Biochemist: How can a binder grip exposed leucines on a helical surface while accommodating the charged side chains around them? That is the problem at this site on a manganese transport regulator from Armatimonadota.

The target sequence is: MTNRFQRTRDDHSRERAEDYVELIDSLTHDKGEARAVDMADRLGISHVSVSRTLQRLKRDGYVTMEPYRSIFLTDKGKALAGAARERHDLVLRFLLALGVPAEVADTDAEGIEHHVSDETLAAMRKFLKPTP

The starting nanobody is: QVKLQESGGGLVQPGGSLRLSCASSVPLSNLIFVGWYRQAPGKQRELVAGINEGYRTIYADSVKGRFTISRDDAKNTVFLQMNSLTTEDTAVYYCNAAGVVRSRGLGYWGQGTQVTVSS

Backbone model:
């Protein structure tokens, strides 16, 4: 069984990986490529921090990259980005259904989506389904 | 670009009724949430009632039992039936619709319609 401290570290590690692959996917779509400098600007952190995380993601099989060039998602990276995007959409739809204004809901969904349990996500899905 | 057009506002006596309409320029099935907000002078805009894509409704506590939100997908229109109106219901009523495009929430607002409840 995962203890409290291990779950917390796992959540933060997963959150970082999910945020990075989502951002890479977004930059590739919006700008045609994802580069570490654009990621650092978007995340508001140092290029050193971004490079360290990208090396970890490369080691873990989520991305491929060469120094000073575009970053590409692997199939594993695309799968993680897709799953994270689906969770984001669910949380966002739930907040909108509560009447949270769209701009606020988008920000809040990003902030909480990595920290909800599967049971909570299932409850959100049930809430969003049509009532008879 | 989603356009929302409100109608049905006006002056009414206490205890009276009004029905607001919000016509959407796109099918309501393209929208996750459609609702009514109101803003009285000197107050913050507040959610009055909403209906999501799954037809689940929500209401502010102050209007439960008196107001009913509904939608007609064939007419691309959301309605707010307001009964038993009081002076506390006097406000500008805004239609709001929300959608998701590329995993981003987008909000659309109508221009508002005045509801005035007075003797």

Structural biologist: All structures and all gains, losses and neutral results here are computed, not measured. Numbering runs sequentially along each chain, without an antibody scheme.

The nanobody uses all three binding loops. In CDR1, Ile32 and Phe33 lie over the target helix around Leu96. CDR2 meets target Arg93, Ala97 and Phe127, while CDR3 covers target Leu92 and Leu96 and makes polar contacts with His88 and Asp106. This is our first baseline, the best design so far, from which each variant is made.

Biochemist: What happens in CDR3 with arginine in place of Ser103 and threonine in place of Arg104?

Structural biologist: Predicted binding is reduced. In the baseline, the Ser103 backbone hydrogen-bonds to target His88, and Arg104 forms a salt bridge with target Asp106. Threonine cannot keep that charge pair, but the variant has no reliable placement, and neither mutation can be blamed alone.

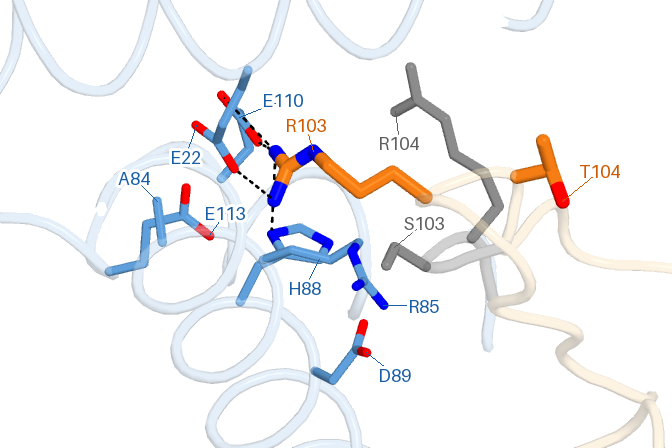
Arginine in place of Ser103 and threonine in place of Arg104 near target His88 and Asp89, with old side chains gray, new ones orange and target residues blue. The close-ups each come from a single predicted structure, whose polar contacts are dashed; the discussion ignores those that don't recur across predictions.

Biochemist: And isoleucine in place of Glu53, in CDR2?

Structural biologist: That is predicted to be severely damaging. Glu53 makes a salt bridge with target Arg93, which a hydrocarbon side chain cannot do. That loss may contribute, though the isoleucine's own contacts are uncertain.

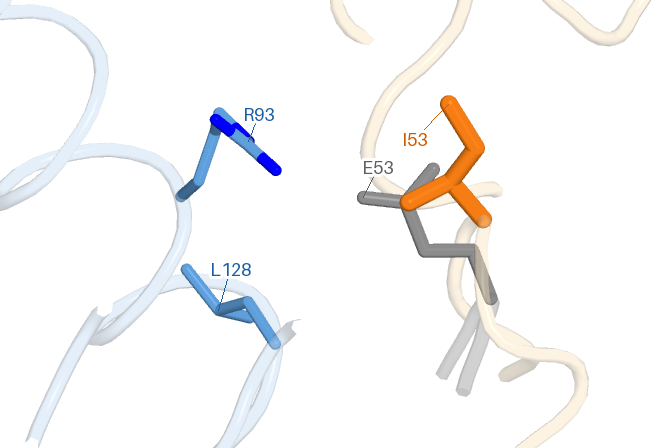
Isoleucine in place of Glu53, with target Arg93 and Leu128.

Biochemist: What about phenylalanine in place of Arg102, in CDR3?

Structural biologist: It reduces predicted binding. The binder's Arg102 rests against target His29. An aromatic ring could in principle stack on histidine, but no dependable structure supports that here.

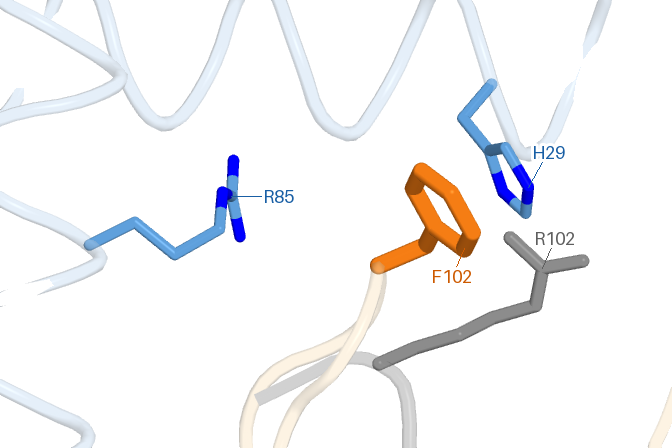
Phenylalanine in place of Arg102, with target His29 and Arg85.

Biochemist: How does threonine in place of Arg102 fare?

Structural biologist: This too is predicted to be damaging, and the binding geometry is unclear. Since a large ring and a small polar group both fall short, arginine's reach or charge may matter near target His29.

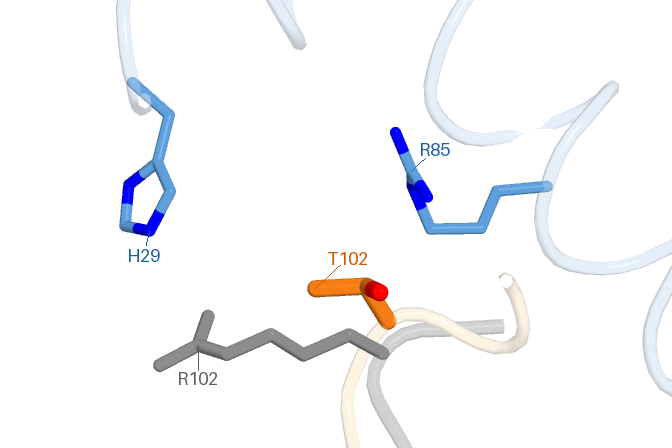
Threonine in place of Arg102, with target His29 and Arg85.

Biochemist: Suppose we have proline in place of Glu53 and lysine in place of Arg102?

Structural biologist: Predicted binding is greatly reduced. Lysine keeps the positive charge of the residue beside target His29, while proline removes the partner of target Arg93 and constrains the backbone. The drop resembles the earlier loss of Glu53, but the two effects cannot be separated, and the new contacts are unknown.

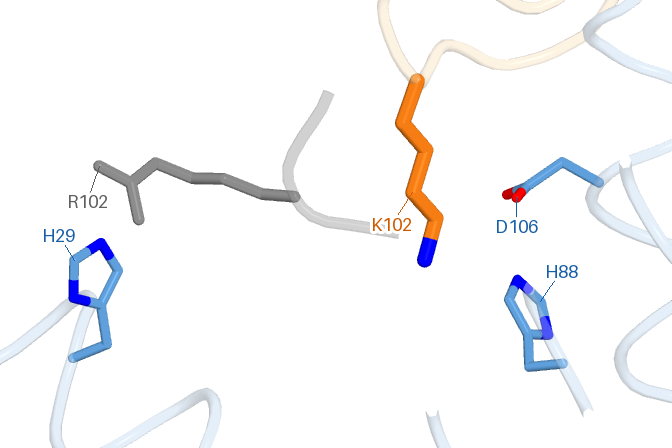
Lysine in place of Arg102, overlaid on the baseline pose, with target His29, His88 and Asp106.

Biochemist: What does aspartate in place of Ser103 do?

Structural biologist: It is predicted to be damaging. Ser103 bonds to target His88 through its backbone, which aspartate could also do. Repulsion from nearby target Asp89 is conceivable, although the variant cannot be positioned well enough to tell.

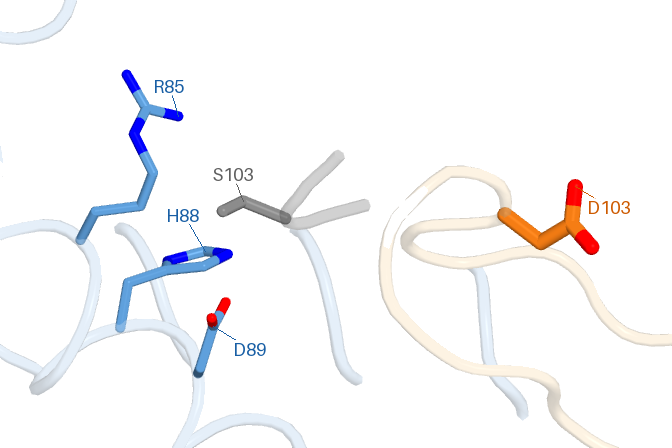
Aspartate in place of Ser103, overlaid on the baseline pose, with target Arg85, His88 and Asp89.

Biochemist: And methionine in place of Phe33, with tyrosine in place of Gly54?

Structural biologist: Together they reduce predicted binding. Phe33 covers target Leu96, Ala97 and Gly99, while Gly54 in CDR2 only brushes target residues Leu128 to Thr131. Losing a flat ring or crowding the loop could each be costly, but no trustworthy complex emerges to distinguish them.

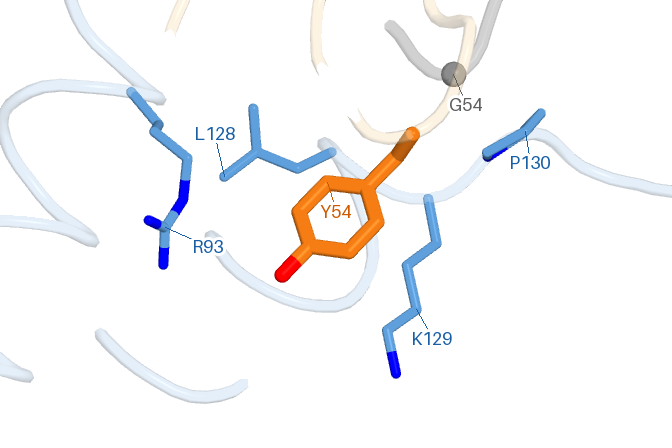
Tyrosine in place of Gly54, with target Arg93, Leu128, Lys129 and Pro130.

Biochemist: What about leucine in place of Ile32, in CDR1?

Structural biologist: Predicted binding is reduced, and the docking becomes uncertain. Ile32 sits against target Arg93 and Leu96. Leucine has the same size and similar greasiness, so the position of the branch probably matters.

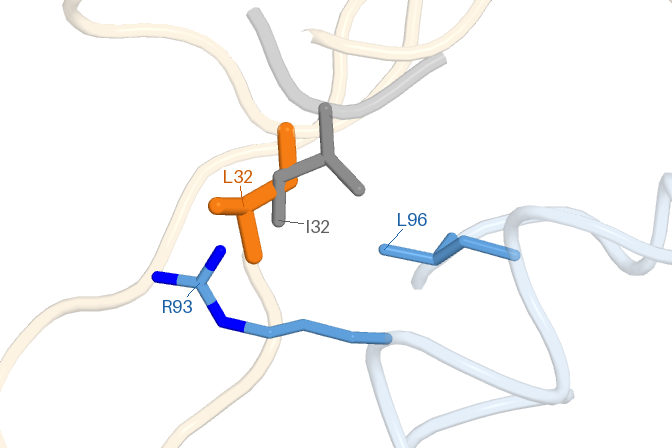
Leucine in place of Ile32, with target Arg93 and Leu96.

Biochemist: Take glutamine in place of Arg102 and alanine in place of Ser103.

Structural biologist: The pair is predicted to be damaging. The original residues meet target His29 and His88, respectively. A charge and a hydroxyl disappear together, and without a settled structure I cannot say which matters.

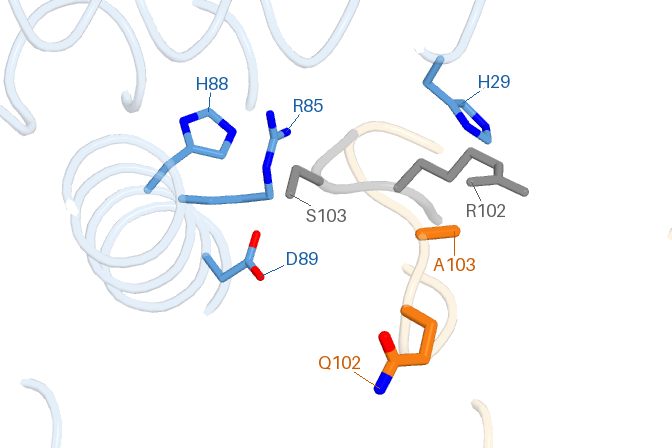
Glutamine in place of Arg102 and alanine in place of Ser103, overlaid on the baseline pose, with target His29, His88 and Asp89.

Biochemist: How about tryptophan in place of Arg56 and glutamate in place of Ser103?

Structural biologist: They reduce predicted binding. Arg56 in CDR2 lies against target Phe127 and hydrogen-bonds to its backbone. Tryptophan may not reproduce that geometry, and glutamate brings the same charge as the earlier aspartate. Both are inferences, since the new contacts are unresolved.

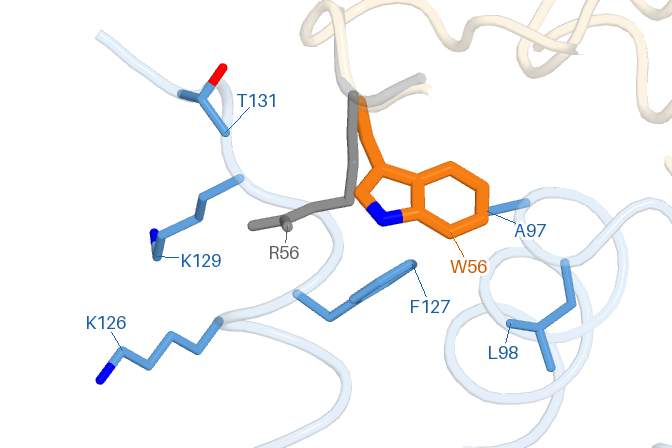
Tryptophan in place of Arg56, overlaid on the baseline pose, with target Lys126, Phe127 and Thr131.

Biochemist: And histidine in place of Arg56 with tyrosine in place of Arg102?

Structural biologist: That combination is predicted to be strongly damaging, with no credible bound arrangement. The arginines that meet target Phe127 and His29 both become largely neutral rings, so lost flexibility or charge could be responsible.

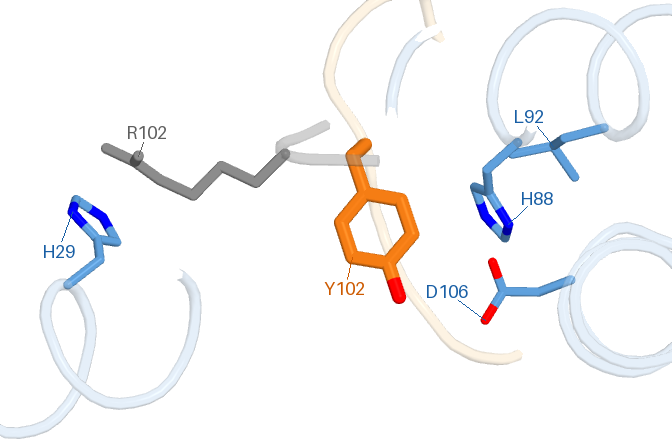
Tyrosine in place of Arg102, overlaid on the baseline pose, with target His29, His88, Leu92 and Asp106.

Biochemist: What follows from alanine in place of Gly107, in CDR3?

Structural biologist: Predicted binding is improved, and this becomes the baseline. Either residue only grazes target Ala102, so direct contact does not explain the gain. Elsewhere, binder Asn52 gains a hydrogen bond to the backbone of target Ala97, while binder Phe33 loses contact with target Leu96. The methyl group may restrict the loop and shift how the nanobody sits.

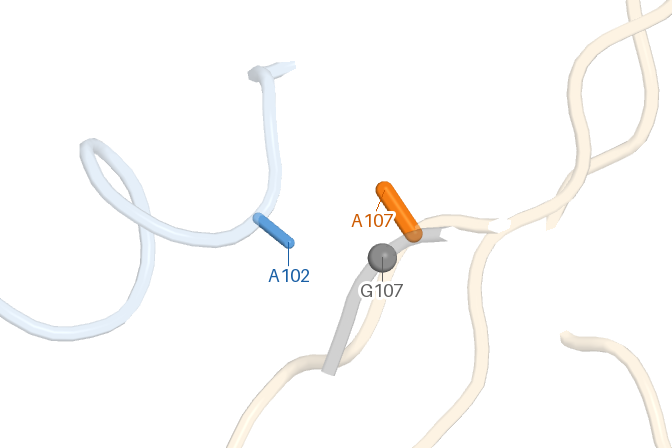
Alanine in place of Gly107, with target Ala102.

Biochemist: On this baseline, what does isoleucine in place of Glu53 do?

Structural biologist: Again predicted binding is greatly reduced, with no reliable placement. Here Glu53 only skims target Arg93, Leu128 and Pro130, so a lost salt bridge cannot be the whole explanation.

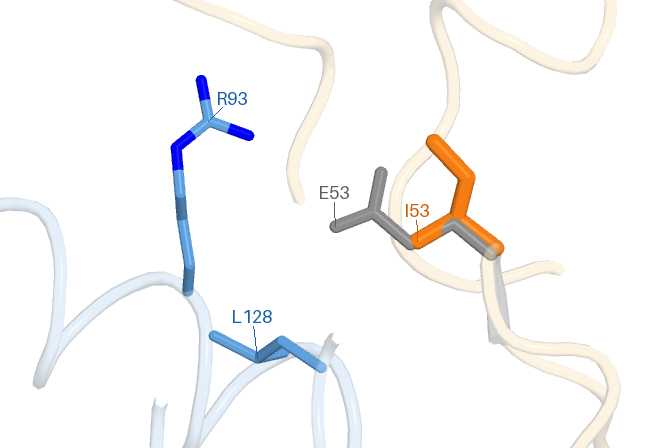
Isoleucine in place of Glu53, overlaid on the baseline pose, with target Arg93 and Leu128.

Biochemist: And next door, isoleucine in place of Asn52?

Structural biologist: The mutation is predicted to be highly damaging. Asn52 nestles against target Ala97 and hydrogen-bonds to its backbone. Where isoleucine would sit is unclear, but its side chain cannot make that bond, which plausibly contributes.

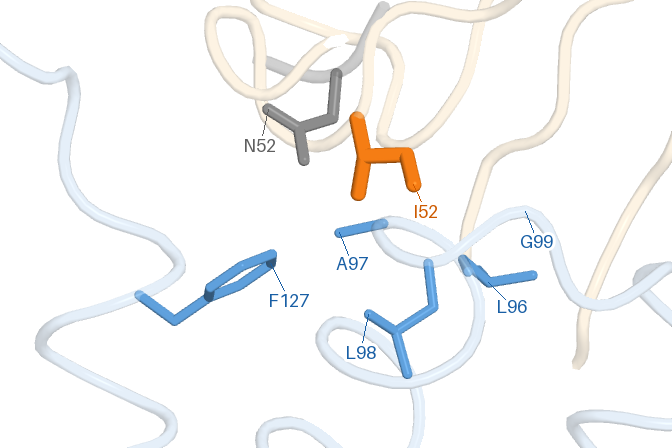
Isoleucine in place of Asn52, overlaid on the baseline pose, with target Leu96, Ala97, Leu98 and Phe127.

Biochemist: What about phenylalanine in place of Arg56?

Structural biologist: Predicted binding is reduced. The ring still lies against target Phe127, but the hydrogen bond to that residue's backbone goes, as does the one from binder Asn52 to target Ala97. Binder Arg102 gains packing and a hydrogen bond with target His29, plus a salt bridge with Asp30, apparently without making up the loss.

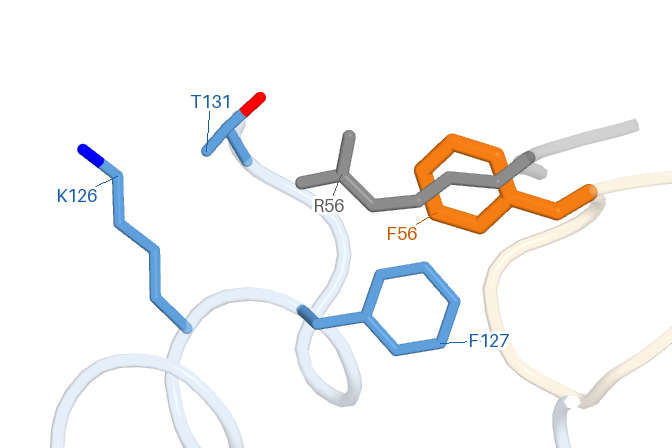
Phenylalanine in place of Arg56, with target Lys126, Phe127 and Thr131.

Biochemist: How does alanine in place of the binder's Gly99 fare?

Structural biologist: It is predicted to be advantageous and joins the baseline. This CDR3 position has only marginal contact with target Leu96 before and after, while binder Glu53 now settles against target Leu128. The benefit may be indirect, since alanine allows fewer backbone conformations than glycine.

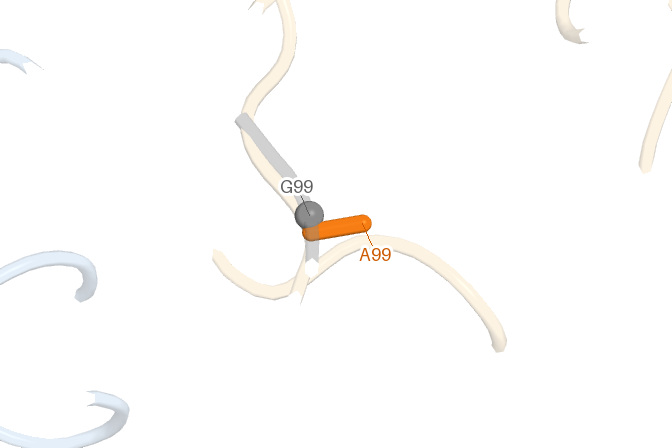
Alanine in place of binder Gly99, with no target residue close enough to be drawn.

Biochemist: What about isoleucine in place of Glu53 together with alanine in place of Gly105?

Structural biologist: Predicted binding is improved, and both mutations are carried forward. In the baseline, Glu53 pairs with target Arg93 and touches Leu128; isoleucine gives up the salt bridge but keeps the leucine contact. In CDR3, Ala105 retains glycine's backbone hydrogen bond to target Asp106 and adds packing against Leu92, Leu96 and Ala102. Binder Gly54 also gains a backbone-to-backbone hydrogen bond with target Thr131.

A methyl group suits that nonpolar patch and may anchor the loop well enough to accommodate Ile53. However, no variant isolates Ala105, and Ala99 is also absent from both earlier isoleucine variants, so the credit cannot be assigned.

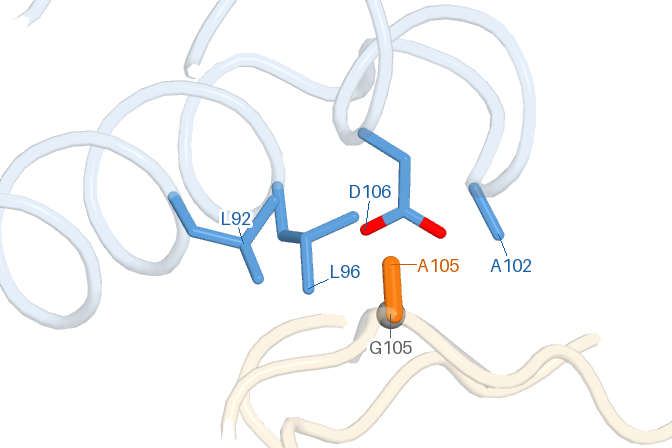
Alanine in place of Gly105, with target Leu92, Leu96, Ala102 and Asp106.

Biochemist: And serine in place of Ala107?

Structural biologist: It is predicted to be tolerated, with binding essentially unchanged, so the baseline keeps alanine. Both residues scarcely reach target Ala102, and the hydroxyl adds no evident contact.

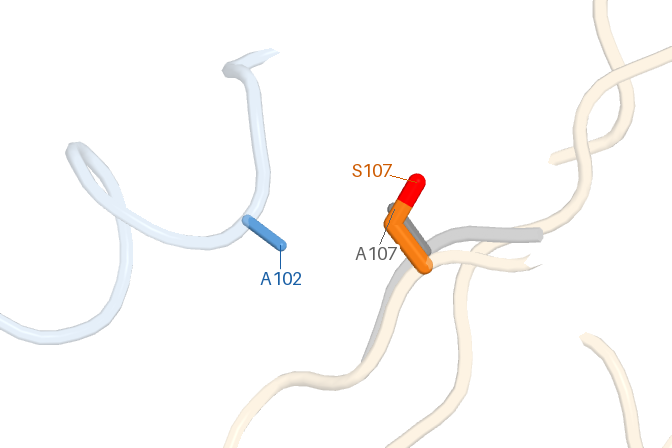
Serine in place of Ala107, with target Ala102.

Biochemist: Which design comes out best overall?

Structural biologist: The one with isoleucine in place of Glu53 and alanines in place of Gly99, Gly105 and Gly107. Its predicted binding is greatly improved over the start, though confidence in the modelled interface is only moderate.

Its sequence is: QVKLQESGGGLVQPGGSLRLSCASSVPLSNLIFVGWYRQAPGKQRELVAGINIGYRTIYADSVKGRFTISRDDAKNTVFLQMNSLTTEDTAVYYCNAAAVVRSRALAYWGQGTQVTVSS

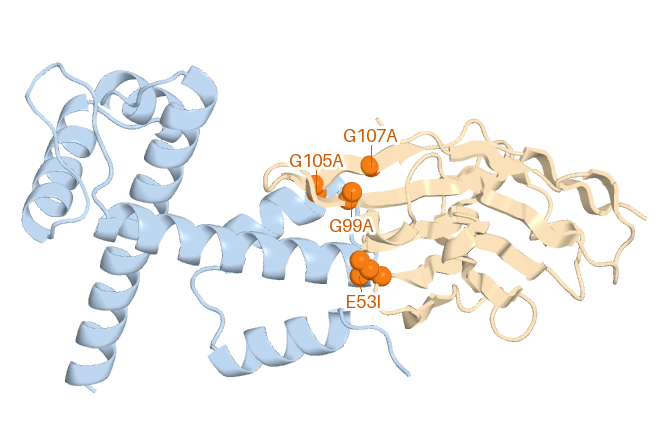
The whole final complex, with the target pale blue, the binder pale orange and side chains that differ from the start as orange spheres.

Biochemist: So what does this target want from a binder?

Structural biologist: The predictions favor a close-fitting nonpolar center edged with hydrogen bonds. Binder Ile32, Phe33, Ala98, Val100 and Ala105 cover the target surface around Leu92, Leu96 and Ala97, while Ile53 and Tyr55 meet target Leu128 and Pro130. At binder positions 52 and 56, they favor asparagine and arginine, polar side chains able to bond to the target backbone at Ala97 and Phe127. Small, polar Ser103 bonds to target His88 and Asp89, and the backbones of binder residues 54 and 105 bond to target Thr131 and Asp106. Alanine is preferred to glycine at binder positions 99 and 107, perhaps for loop shape, and serine also serves at 107.

They disfavor hydrophobic replacements for the binder's Asn52 or Arg56, leucine at 32 and an acid at 103. They also favor keeping its Arg102, although the final contacts do not explain why. Isoleucine at 53 is favored only in the company of Ala99 and Ala105, so it should not be borrowed on its own.